Designing an antibody Fv against a toxin-antitoxin system protein from Eubacteriales

Target: MSISKEKFDEIKSRYSTLLILEADPIEALNFVHDLLYAEADAIKENEPYATVSIKRLESAAYEVFALGHEVEDLI

Starting Fv, with the heavy and light chains each numbered sequentially: VH: QVQLQESGPGLVKPSETLSLTCAVSGYSISRYYYLGWIRQPPGKGLEWIGSIHSRGYTNYNPSLKSRVTISVDTSKNQFSLKLSSVTAADTAVYYCAGKEPGEEELENWGQGTLVTVSS VL: QSVLTQPPSVSAAPGQKVTISCSGSSSNLGDDDISWYQQLPGTAPKKLIYDNSNRPSGIPDRFSGSKSGTSATLGITGLQTGDEADYYCGTDLTFSEEVFGGGTKLEIK

Predicted starting complex, target first:
């Protein structure tokens, strides 16, 4: 993970009760999405030629977003 | 039916900020992973301006990035474009578009709105 | 400037077939999916093809798409006068940087 600790802590603070709310799958998926997207952004900023890694992370974030809406439709 | 509709001033003075809003009806904007702005100068091709995720993450065309802000307001089911310090080169038809995730791709474009930059 | 290259125009007679090419580089077409758009005069672009070869609902199968390496092709068979339009290739509208080709004008003669 190449994002800064400060950025990681910022994202984590949005979901401070995440472990207590494991029964809240939407918030868990949002947390994962935000981490993946932040990692992709950090790589773009520091290693812009790492296009395969950036695209894989962006694709993973997209799939987590889509899964979040599928889960939301089920509950 | 899902519909996107651009709105905003059709005439903007040079050096001012172009400001447009895209209103979405028939679908929740929070379900789009892509909310984008595209422009087309009269008689020319399409130019991507930028996009915003419904969770607020943005990507901007590098050539415009210093002047562009895209934002989303999920409570109003709208997203917006601001382009600062405009010149005549920014005269174009401006389109908004949205794309939902999943196996079936639902991509909707607005009808476009002409913005003219002139004194 | 667009990094996706299209011929500026193509022409064919009604009922015939055309192909429109879209050429890029490994950094844009190598790993990216491509879409094709039709823009009739005075209208917004309409998606014809997504994910290289898929048709949205309502697009007839005489429109087809393919991609190989850094090159993509839109095929149109059974040409009708209503097909006279500008055609754009573009990288799929996702979170990454989007790029459009310069457009190809199809003339039906």
């Amino acid at each position: 993970m190449s994002i800064s600790k400060e950025k990681f802590d910022e994202i984590k603070s949005r979901y401070s009760t995440l472990l207590i709310l494991e029964a809240d799958p939407i918030e868990a998926l949002n947390f994962v999405h935000d981490l993946l997207y932040a990692e992709a952004d950090a790589i773009k900023e520091n290693e812009p030629y790492a296009t395969v890694s950036i695209k894989r992370l962006e694709s993973a974030a997209y799939e987590v977003f889509a899964l979040g809406h599928e889960v939301e439709d089920l509950i | 039916q899902v519909q996107l509709q651009e709105s905003g001033p059709g005439l903007v003075k040079p050096s001012e900020t172009l400001s447009l809003t895209c209103a979405v009806s028939g679908y929740s904007i929070s379900r789009y992973y892509y909310l984008g702005w595209i422009r087309q100068p009269p008689g020319k091709g399409l130019e991507w301006i930028g996009s915003i995720h419904s969770r607020g993450y943005t990507n901007y065309n590098p050539s415009l990035k210093s002047r562009v802000t895209i934002s989303v307001d999920t409570s109003k089911n709208q997203f917006s474009l601001k382009l600062s310090s405009v010149t005549a080169a920014d005269t174009a038809v401006y389109y908004c578009a949205g794309k939902e995730p999943g196996e079936e791709e639902l991509e909707n474009w607005g009808q476009g709105t002409l913005v003219t930059v002139s004194s | 400037q667009s990094v996706l290259t299209q011929p500026p125009s193509v022409s064919a007679a009604p009922g015939q077939k055309v192909t429109i090419s879209c050429s890029g580089s490994s950094s844009n077409l190598g790993d990216d999916d491509i879409s094709w758009y039709q823009q009739l005069p005075g209208t917004a672009p309409k998606k014809l093809i997504y994910d290289n070869s898929n048709r949205p609902s309502g697009i007839p199968d005489r429109f087809s798409g393919s991609k190989s390496g850094t090159s993509a092709t839109l095929g149109i068979t059974g040409l009708q006068t209503g097909d006279e339009a500008d055609y754009y290739c573009g990288t799929d509208l996702t979170f990454s940087e989007e790029v459009f080709g310069g457009g190809t004008k199809l003339e039906i003669k």

Nothing here comes from experiment: the structures and binding effects are all computed predictions.

Design 1. The first swaps are heavy Y32K and Y33R, which replace two aromatics in CDR-H1 with positive charges. The starting Fv, our template, has no reliable placement on the target, so neither tyrosine has known partners. Modeling suggests that the binder loses affinity with this pair. Its placement remains uncertain, leaving no contacts to explain the drop, and both swaps are discarded.

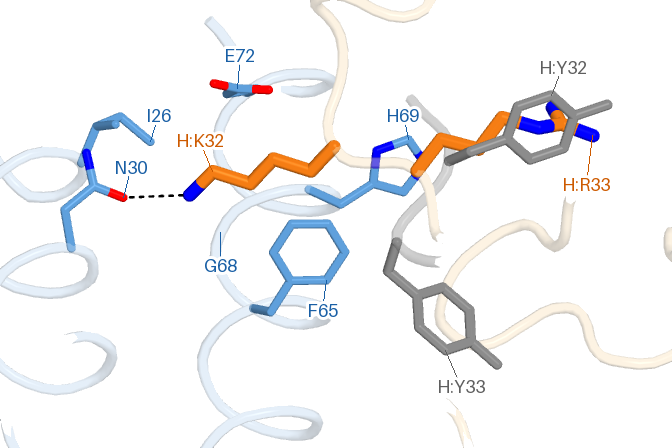
Heavy Y32K and Y33R near target Phe65, His69 and Glu72, with the old binder laid onto the new pose, old side chains in gray, new ones in orange and target residues in blue. These views use one predicted model apiece and draw its polar contacts as dashes; the text counts only contacts that most of the models share.

Design 2. Heavy S54D and Y57R put opposite charges into CDR-H2, at positions whose contacts are also unknown. Per the model, binding stays about level with the template. The Fv still fails to settle in a definite position, and neither swap is kept.

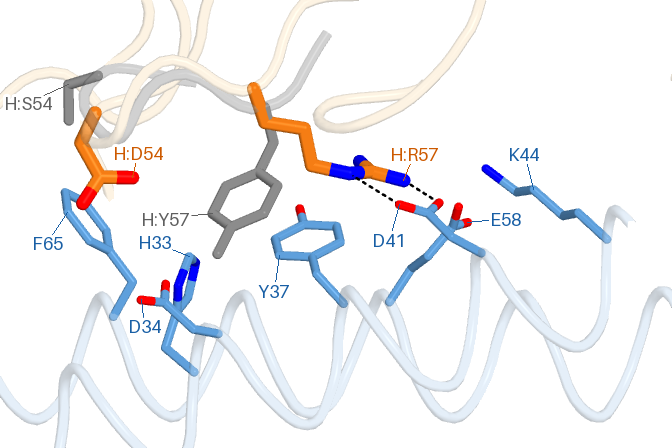
Heavy S54D and Y57R, with target His33, Asp34, Tyr37 and Phe65 among the residues drawn.

Design 3. Heavy Y57T in CDR-H2 and light D31S in CDR-L1 trade a ring and an acid, neither with identifiable partners, for small hydroxyl side chains. Our model suggests that this has little effect on recognition of the target. With the docking still unresolved, that says little about either position. The template stands.

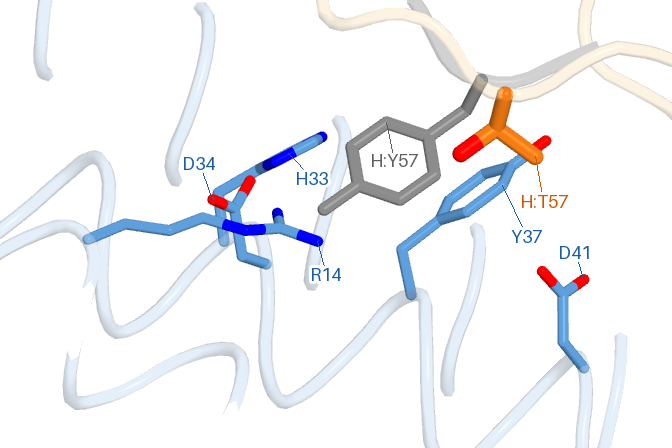
Heavy Y57T with target Arg14, His33, Asp34, Tyr37 and Asp41.

Design 4. Heavy Y32H, H53Y and Y57F exchange one ring for another at three positions in CDR-H1 and CDR-H2, again with no dependable contacts to start from. In terms of predicted binding, this is a step backward from the template. No trustworthy interface emerges, so the loss cannot be traced to any one swap. All three are dropped.

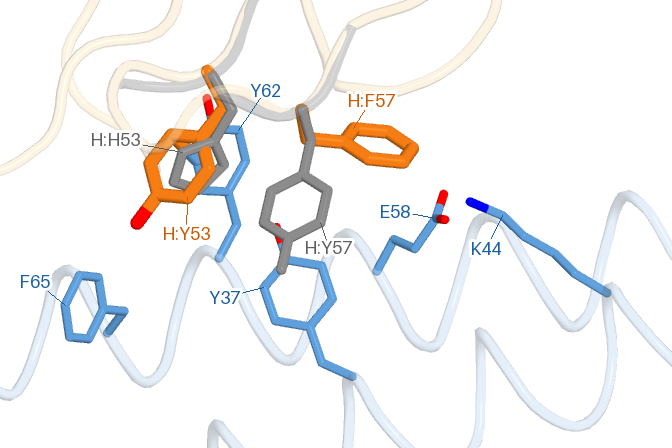
Heavy H53Y and Y57F near target Tyr37, Tyr62 and Phe65, with the old binder laid onto the new pose.

Design 5. Light D92Y replaces a CDR-L3 aspartate, whose partners are unknown, with a large aromatic. As a result, predicted affinity is essentially neither gained nor lost. The tyrosine makes no lasting contact with the target, which probably explains the indifference, and the template keeps its aspartate.

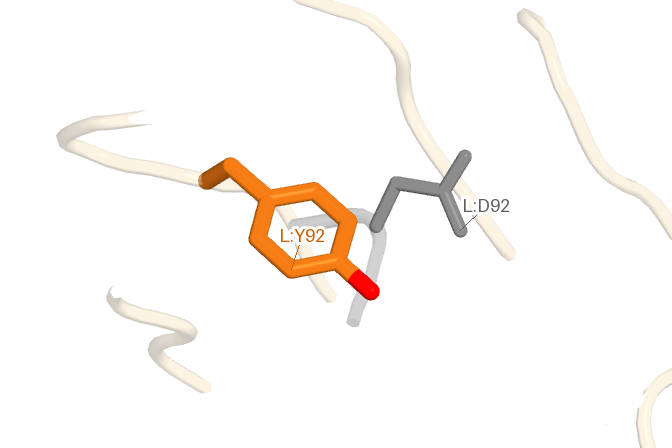
Light D92Y, with the old binder laid onto the new pose and no target residue near enough to draw.

Design 6. Heavy H53L and G56R add an aliphatic side chain and a long positive one to CDR-H2, where the old histidine and glycine cannot be assigned contacts. Modeling suggests that the binder gains affinity, and it now has a defined interface. Heavy Leu53 rests against target Tyr37. Heavy Arg56 forms a salt bridge with target Asp34 and a hydrogen bond to target Tyr15, although it also sits near the like charge of target Arg14. A hydrophobic contact beside a directional charge pair plausibly anchors the loop, but the credit cannot be split between the swaps. This becomes the template.

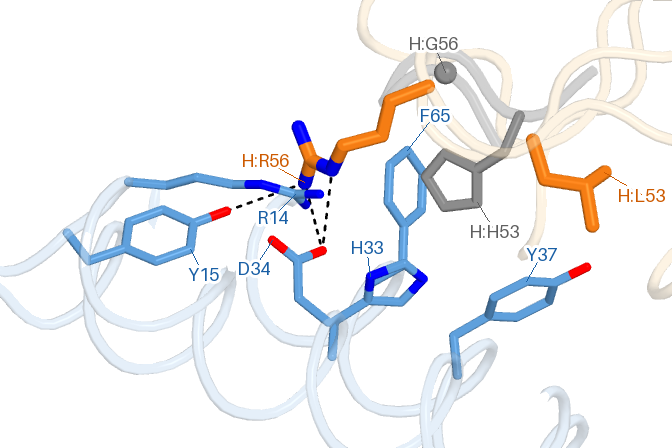
Heavy H53L and G56R with target Arg14, Tyr15, Asp34 and Tyr37 among the residues drawn.

Design 7. Heavy Y57S shrinks a CDR-H2 tyrosine that, in the new template, hydrogen bonds to target Arg14 and Asp34 and lies against target His33, Asp34 and Tyr37. Per the model, binding falls sharply, and the Fv loses its defined position. Serine retains a hydroxyl but is probably too short to reach those partners or cover that surface. Losing this tyrosine may have mattered less in designs 2 and 3 because there was no settled interface to disrupt. The swap is rejected.

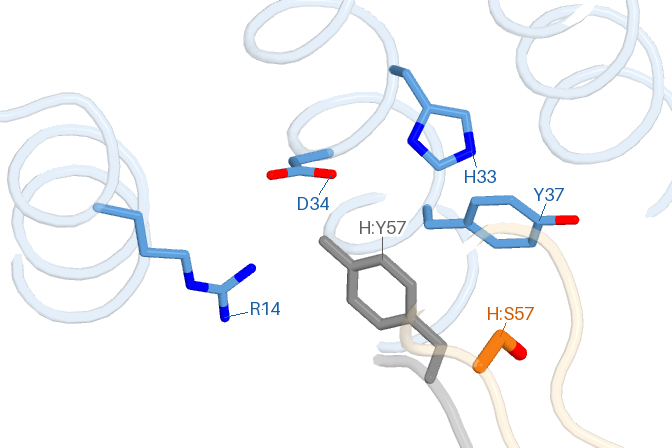
Heavy Y57S with target Arg14, His33, Asp34 and Tyr37.

Design 8. Heavy Y33F removes just the hydroxyl from a CDR-H1 tyrosine that hydrogen bonds to target His33 and nestles among target His33, Tyr62 and Phe65. Our model suggests that this hinders recognition of the target, and the placement becomes uncertain again. Since phenylalanine keeps the ring, the likely cause is the missing hydrogen bond, which may fix the ring's position in this aromatic cluster. Heavy Tyr33 stays.

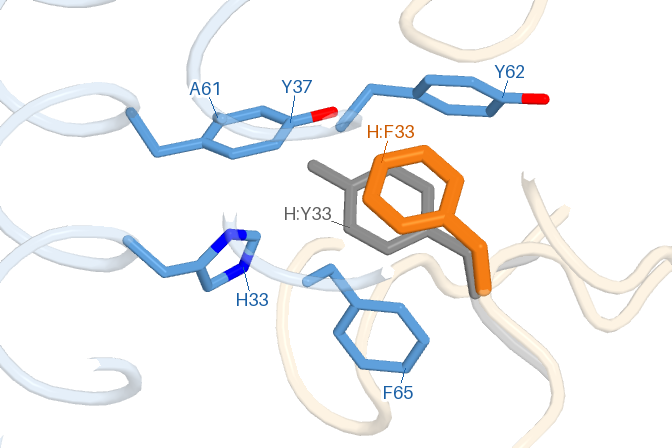
Heavy Y33F with target His33, Tyr37, Ala61, Tyr62 and Phe65.

Design 9. Heavy S54A also removes a hydroxyl, this time from a CDR-H2 serine that only grazes target His33 and Phe65. In terms of predicted binding, it is an improvement over the template. The alanine sits against target Phe65. The serine had no hydrogen bond to the target to give up, and a methyl group probably suits the neighboring nonpolar ring better. The swap is carried forward.

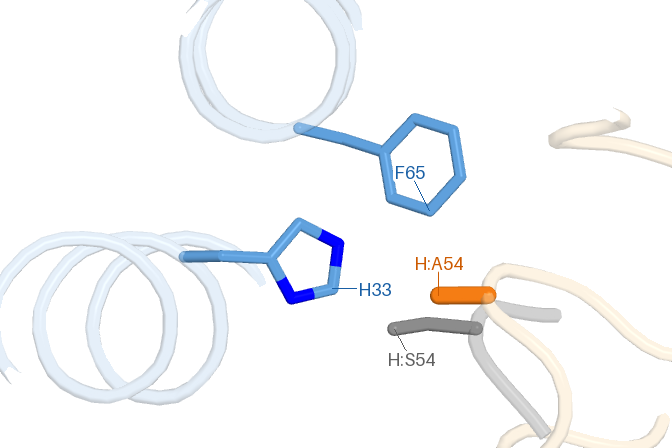
Heavy S54A with target His33 and Phe65.

Design 10. Heavy Y57I puts a branched hydrocarbon in place of the tyrosine that hydrogen bonds to target Arg14 and Asp34 and leans on target His33, Asp34 and Tyr37. As a result, the binder is expected to gain affinity. Isoleucine gives up both hydrogen bonds but stays in contact with target Asp34 and Tyr37. Elsewhere, heavy Arg56 settles against target Asn30, and heavy Glu100 against target Tyr62. Taken with the serine result, this suggests that the docked loop needs nonpolar bulk here more than a hydroxyl, and the more compact side chain may let its neighbors seat better. This is the new template.

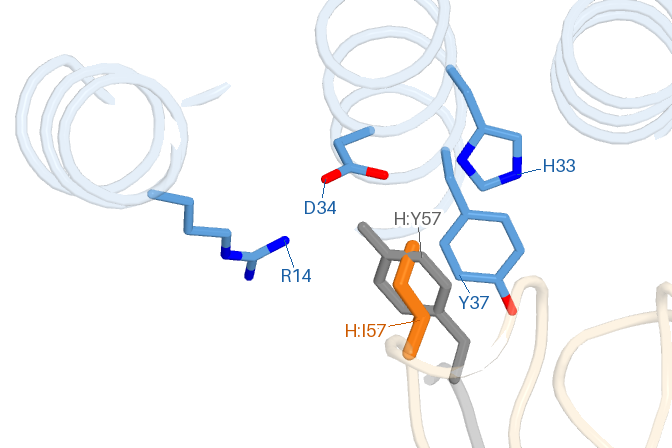
Heavy Y57I with target Arg14, His33, Asp34 and Tyr37.

Design 11. Three swaps come together: heavy E104D in CDR-H3, light D32N in CDR-L1 and light L93P in CDR-L3. Of the old residues, only light Asp32 reaches the target, brushing Lys55. Modeling suggests that the binder gains affinity, although none of the new side chains holds a steady contact. Light Phe95 now meets target Tyr37 and hydrogen bonds through its backbone to target Lys44, while the hydrogen bonds from light Asp31 to target Thr51 and from light Ser96 to target Lys44 disappear. The benefit may be indirect, perhaps through loop shape, and no single swap can claim it. All three enter the template.

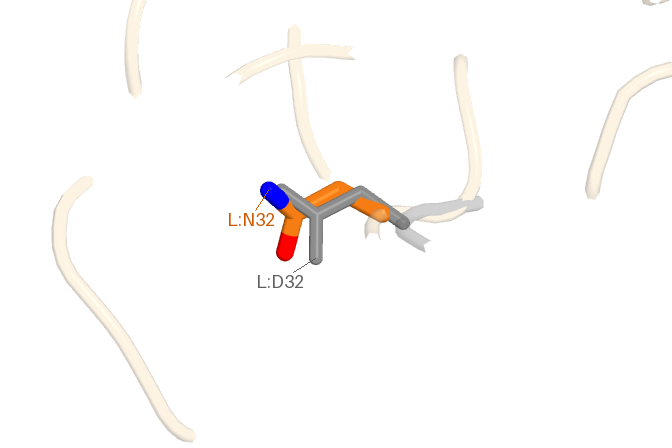
Light D32N, with the old binder laid onto the new pose and no target residue close enough to show.

Design 12. Heavy R31Q neutralizes a CDR-H1 arginine that forms a salt bridge with target Asp73, and heavy E103L replaces a CDR-H3 glutamate with no regular target partner. Per the model, binding drops steeply. Heavy Gln31 only skims target Phe65 and His69, and heavy Leu103 finds no partner. Light Asn32 gains a hydrogen bond to target Lys55, and light Phe95 trades its packing with target Tyr37 for a backbone hydrogen bond. However, light Asp33 loses its salt bridge to target Lys55, and heavy Arg56 its hydrogen bond to the backbone of target Asn30. Breaking the Asp73 pair is a plausible cause, though the leucine may contribute. Neither swap is kept.

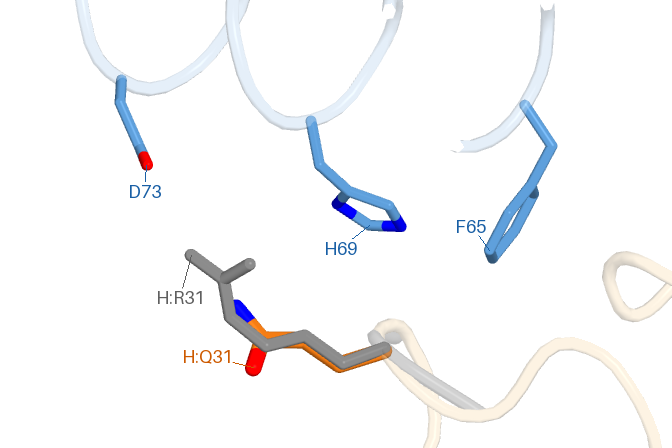
Heavy R31Q with target Phe65, His69 and Asp73.

Design 13. Heavy E105Y puts an aromatic in place of another CDR-H3 glutamate that has no stable contact with the target. Our model suggests that this greatly hinders recognition. The tyrosine does not engage the target either, yet the interface shifts. Heavy Pro101 picks up target Phe65 and Ala66, and light Phe95 picks up target Tyr62. Meanwhile, heavy Glu100 loses both its hydrogen bond and its packing with target Tyr62, and the light Asp33 salt bridge to target Lys55 breaks. Heavy Glu105 may therefore support the shape of the loop, and it stays.

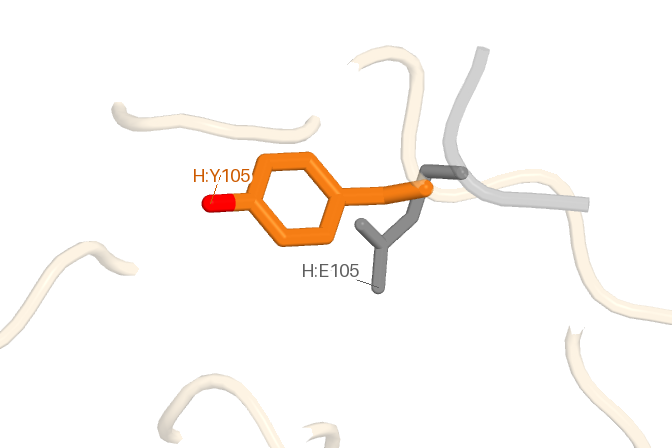
Heavy E105Y, with no target residue within drawing range.

Design 14. Heavy G102K adds a long positive side chain to a CDR-H3 glycine whose backbone hydrogen bonds to target Tyr62. In terms of predicted binding, this is a step down from the template. Locally it looks attractive: the lysine keeps that bond, lies along target Tyr62 and Ala66, and forms salt bridges with target Glu63 and Glu70. But heavy Arg56 lets go of the backbone of target Asn30, light Asp33 of target Lys55, and light Phe95 of target Tyr37. Accommodating the lysine probably shifts the Fv at a cost the new charge pairs cannot repay. The glycine is retained.

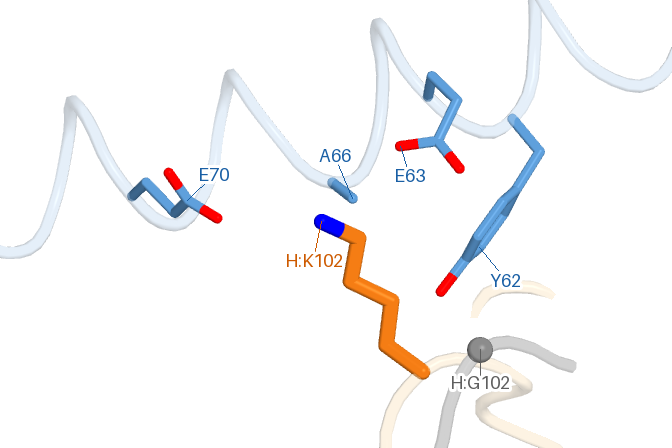
Heavy G102K with target Tyr62, Glu63, Ala66 and Glu70.

Design 15. Heavy G102K is combined with heavy Y32Q in CDR-H1 and light E98L in CDR-L3. In the template, heavy Gly102 bonds through its backbone to target Tyr62, heavy Tyr32 lightly touches target Phe65, and light Glu98 has no steady partner. As a result of these swaps, a great deal of predicted affinity is lost. Heavy Gln32 still just grazes target Phe65, and light Leu98 stays unengaged. The lysine contacts target Tyr62 but has neither the backbone bond nor the salt bridges. Also gone are heavy Glu100's packing with target Tyr62, light Asp33's bridge to target Lys55 and light Phe95's backbone bond to target Lys44. The lysine alone was milder, so the other swaps probably add to the damage, though their shares are unknown. None is adopted.

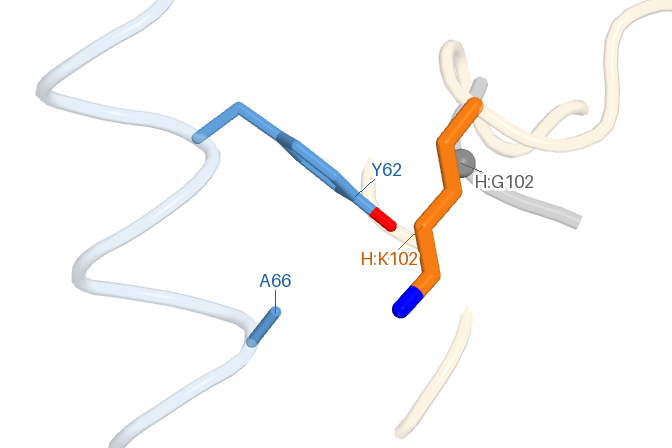
Heavy G102K with target Tyr62 and Ala66.

The best overall is design 11, which carries heavy H53L, S54A, G56R, Y57I and E104D with light D32N and L93P. It is predicted to bind far better than the starting Fv, with a confidently modeled interface.

Final sequence: VH: QVQLQESGPGLVKPSETLSLTCAVSGYSISRYYYLGWIRQPPGKGLEWIGSILARRITNYNPSLKSRVTISVDTSKNQFSLKLSSVTAADTAVYYCAGKEPGEDELENWGQGTLVTVSS VL: QSVLTQPPSVSAAPGQKVTISCSGSSSNLGDNDISWYQQLPGTAPKKLIYDNSNRPSGIPDRFSGSKSGTSATLGITGLQTGDEADYYCGTDPTFSEEVFGGGTKLEIK

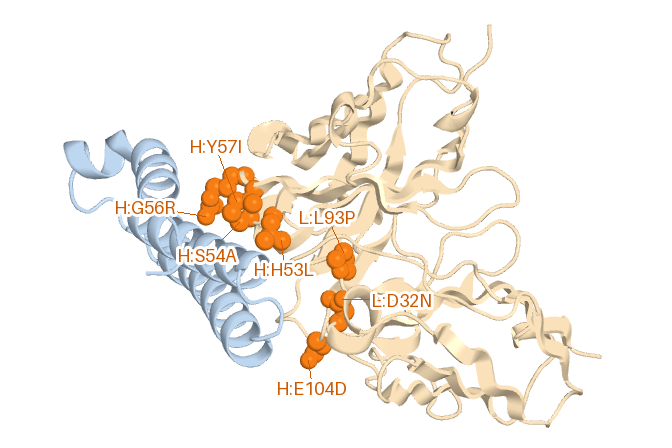
The whole final complex, with the target in pale blue, the binder in pale orange and side chains that differ from the start as orange spheres.

For this target, the predictions favor covering the aromatics on its helices with well-sized nonpolar groups. Target Tyr37 takes aliphatic side chains at heavy 53 and 57, along with light Phe95, which also meets target Glu58 and bonds through its backbone to target Lys44. Target Phe65 suits a small alanine at heavy 54. Heavy 33 calls for tyrosine, with its ring among target His33, Tyr62 and Phe65 and its hydroxyl available to His33. Heavy Glu100, Pro101 and Gly102 hold target Tyr62.

Around that core, the favored design has three charge pairs: heavy Arg56 with target Asp34, heavy Arg31 with target Asp73, and light Asp33 with target Lys55. Heavy Arg56 also hydrogen bonds to target Tyr15, His33 and the Asn30 backbone, and the backbone of heavy Ser30 bonds to target His69.

The predictions argue against serine at heavy 57, phenylalanine at heavy 33, lysine at heavy 102 and tyrosine at heavy 105, and less directly against neutralizing heavy Arg31. They favor preserving the whole network over adding local contacts, and they counsel care even with CDR-H3 residues that do not touch the target.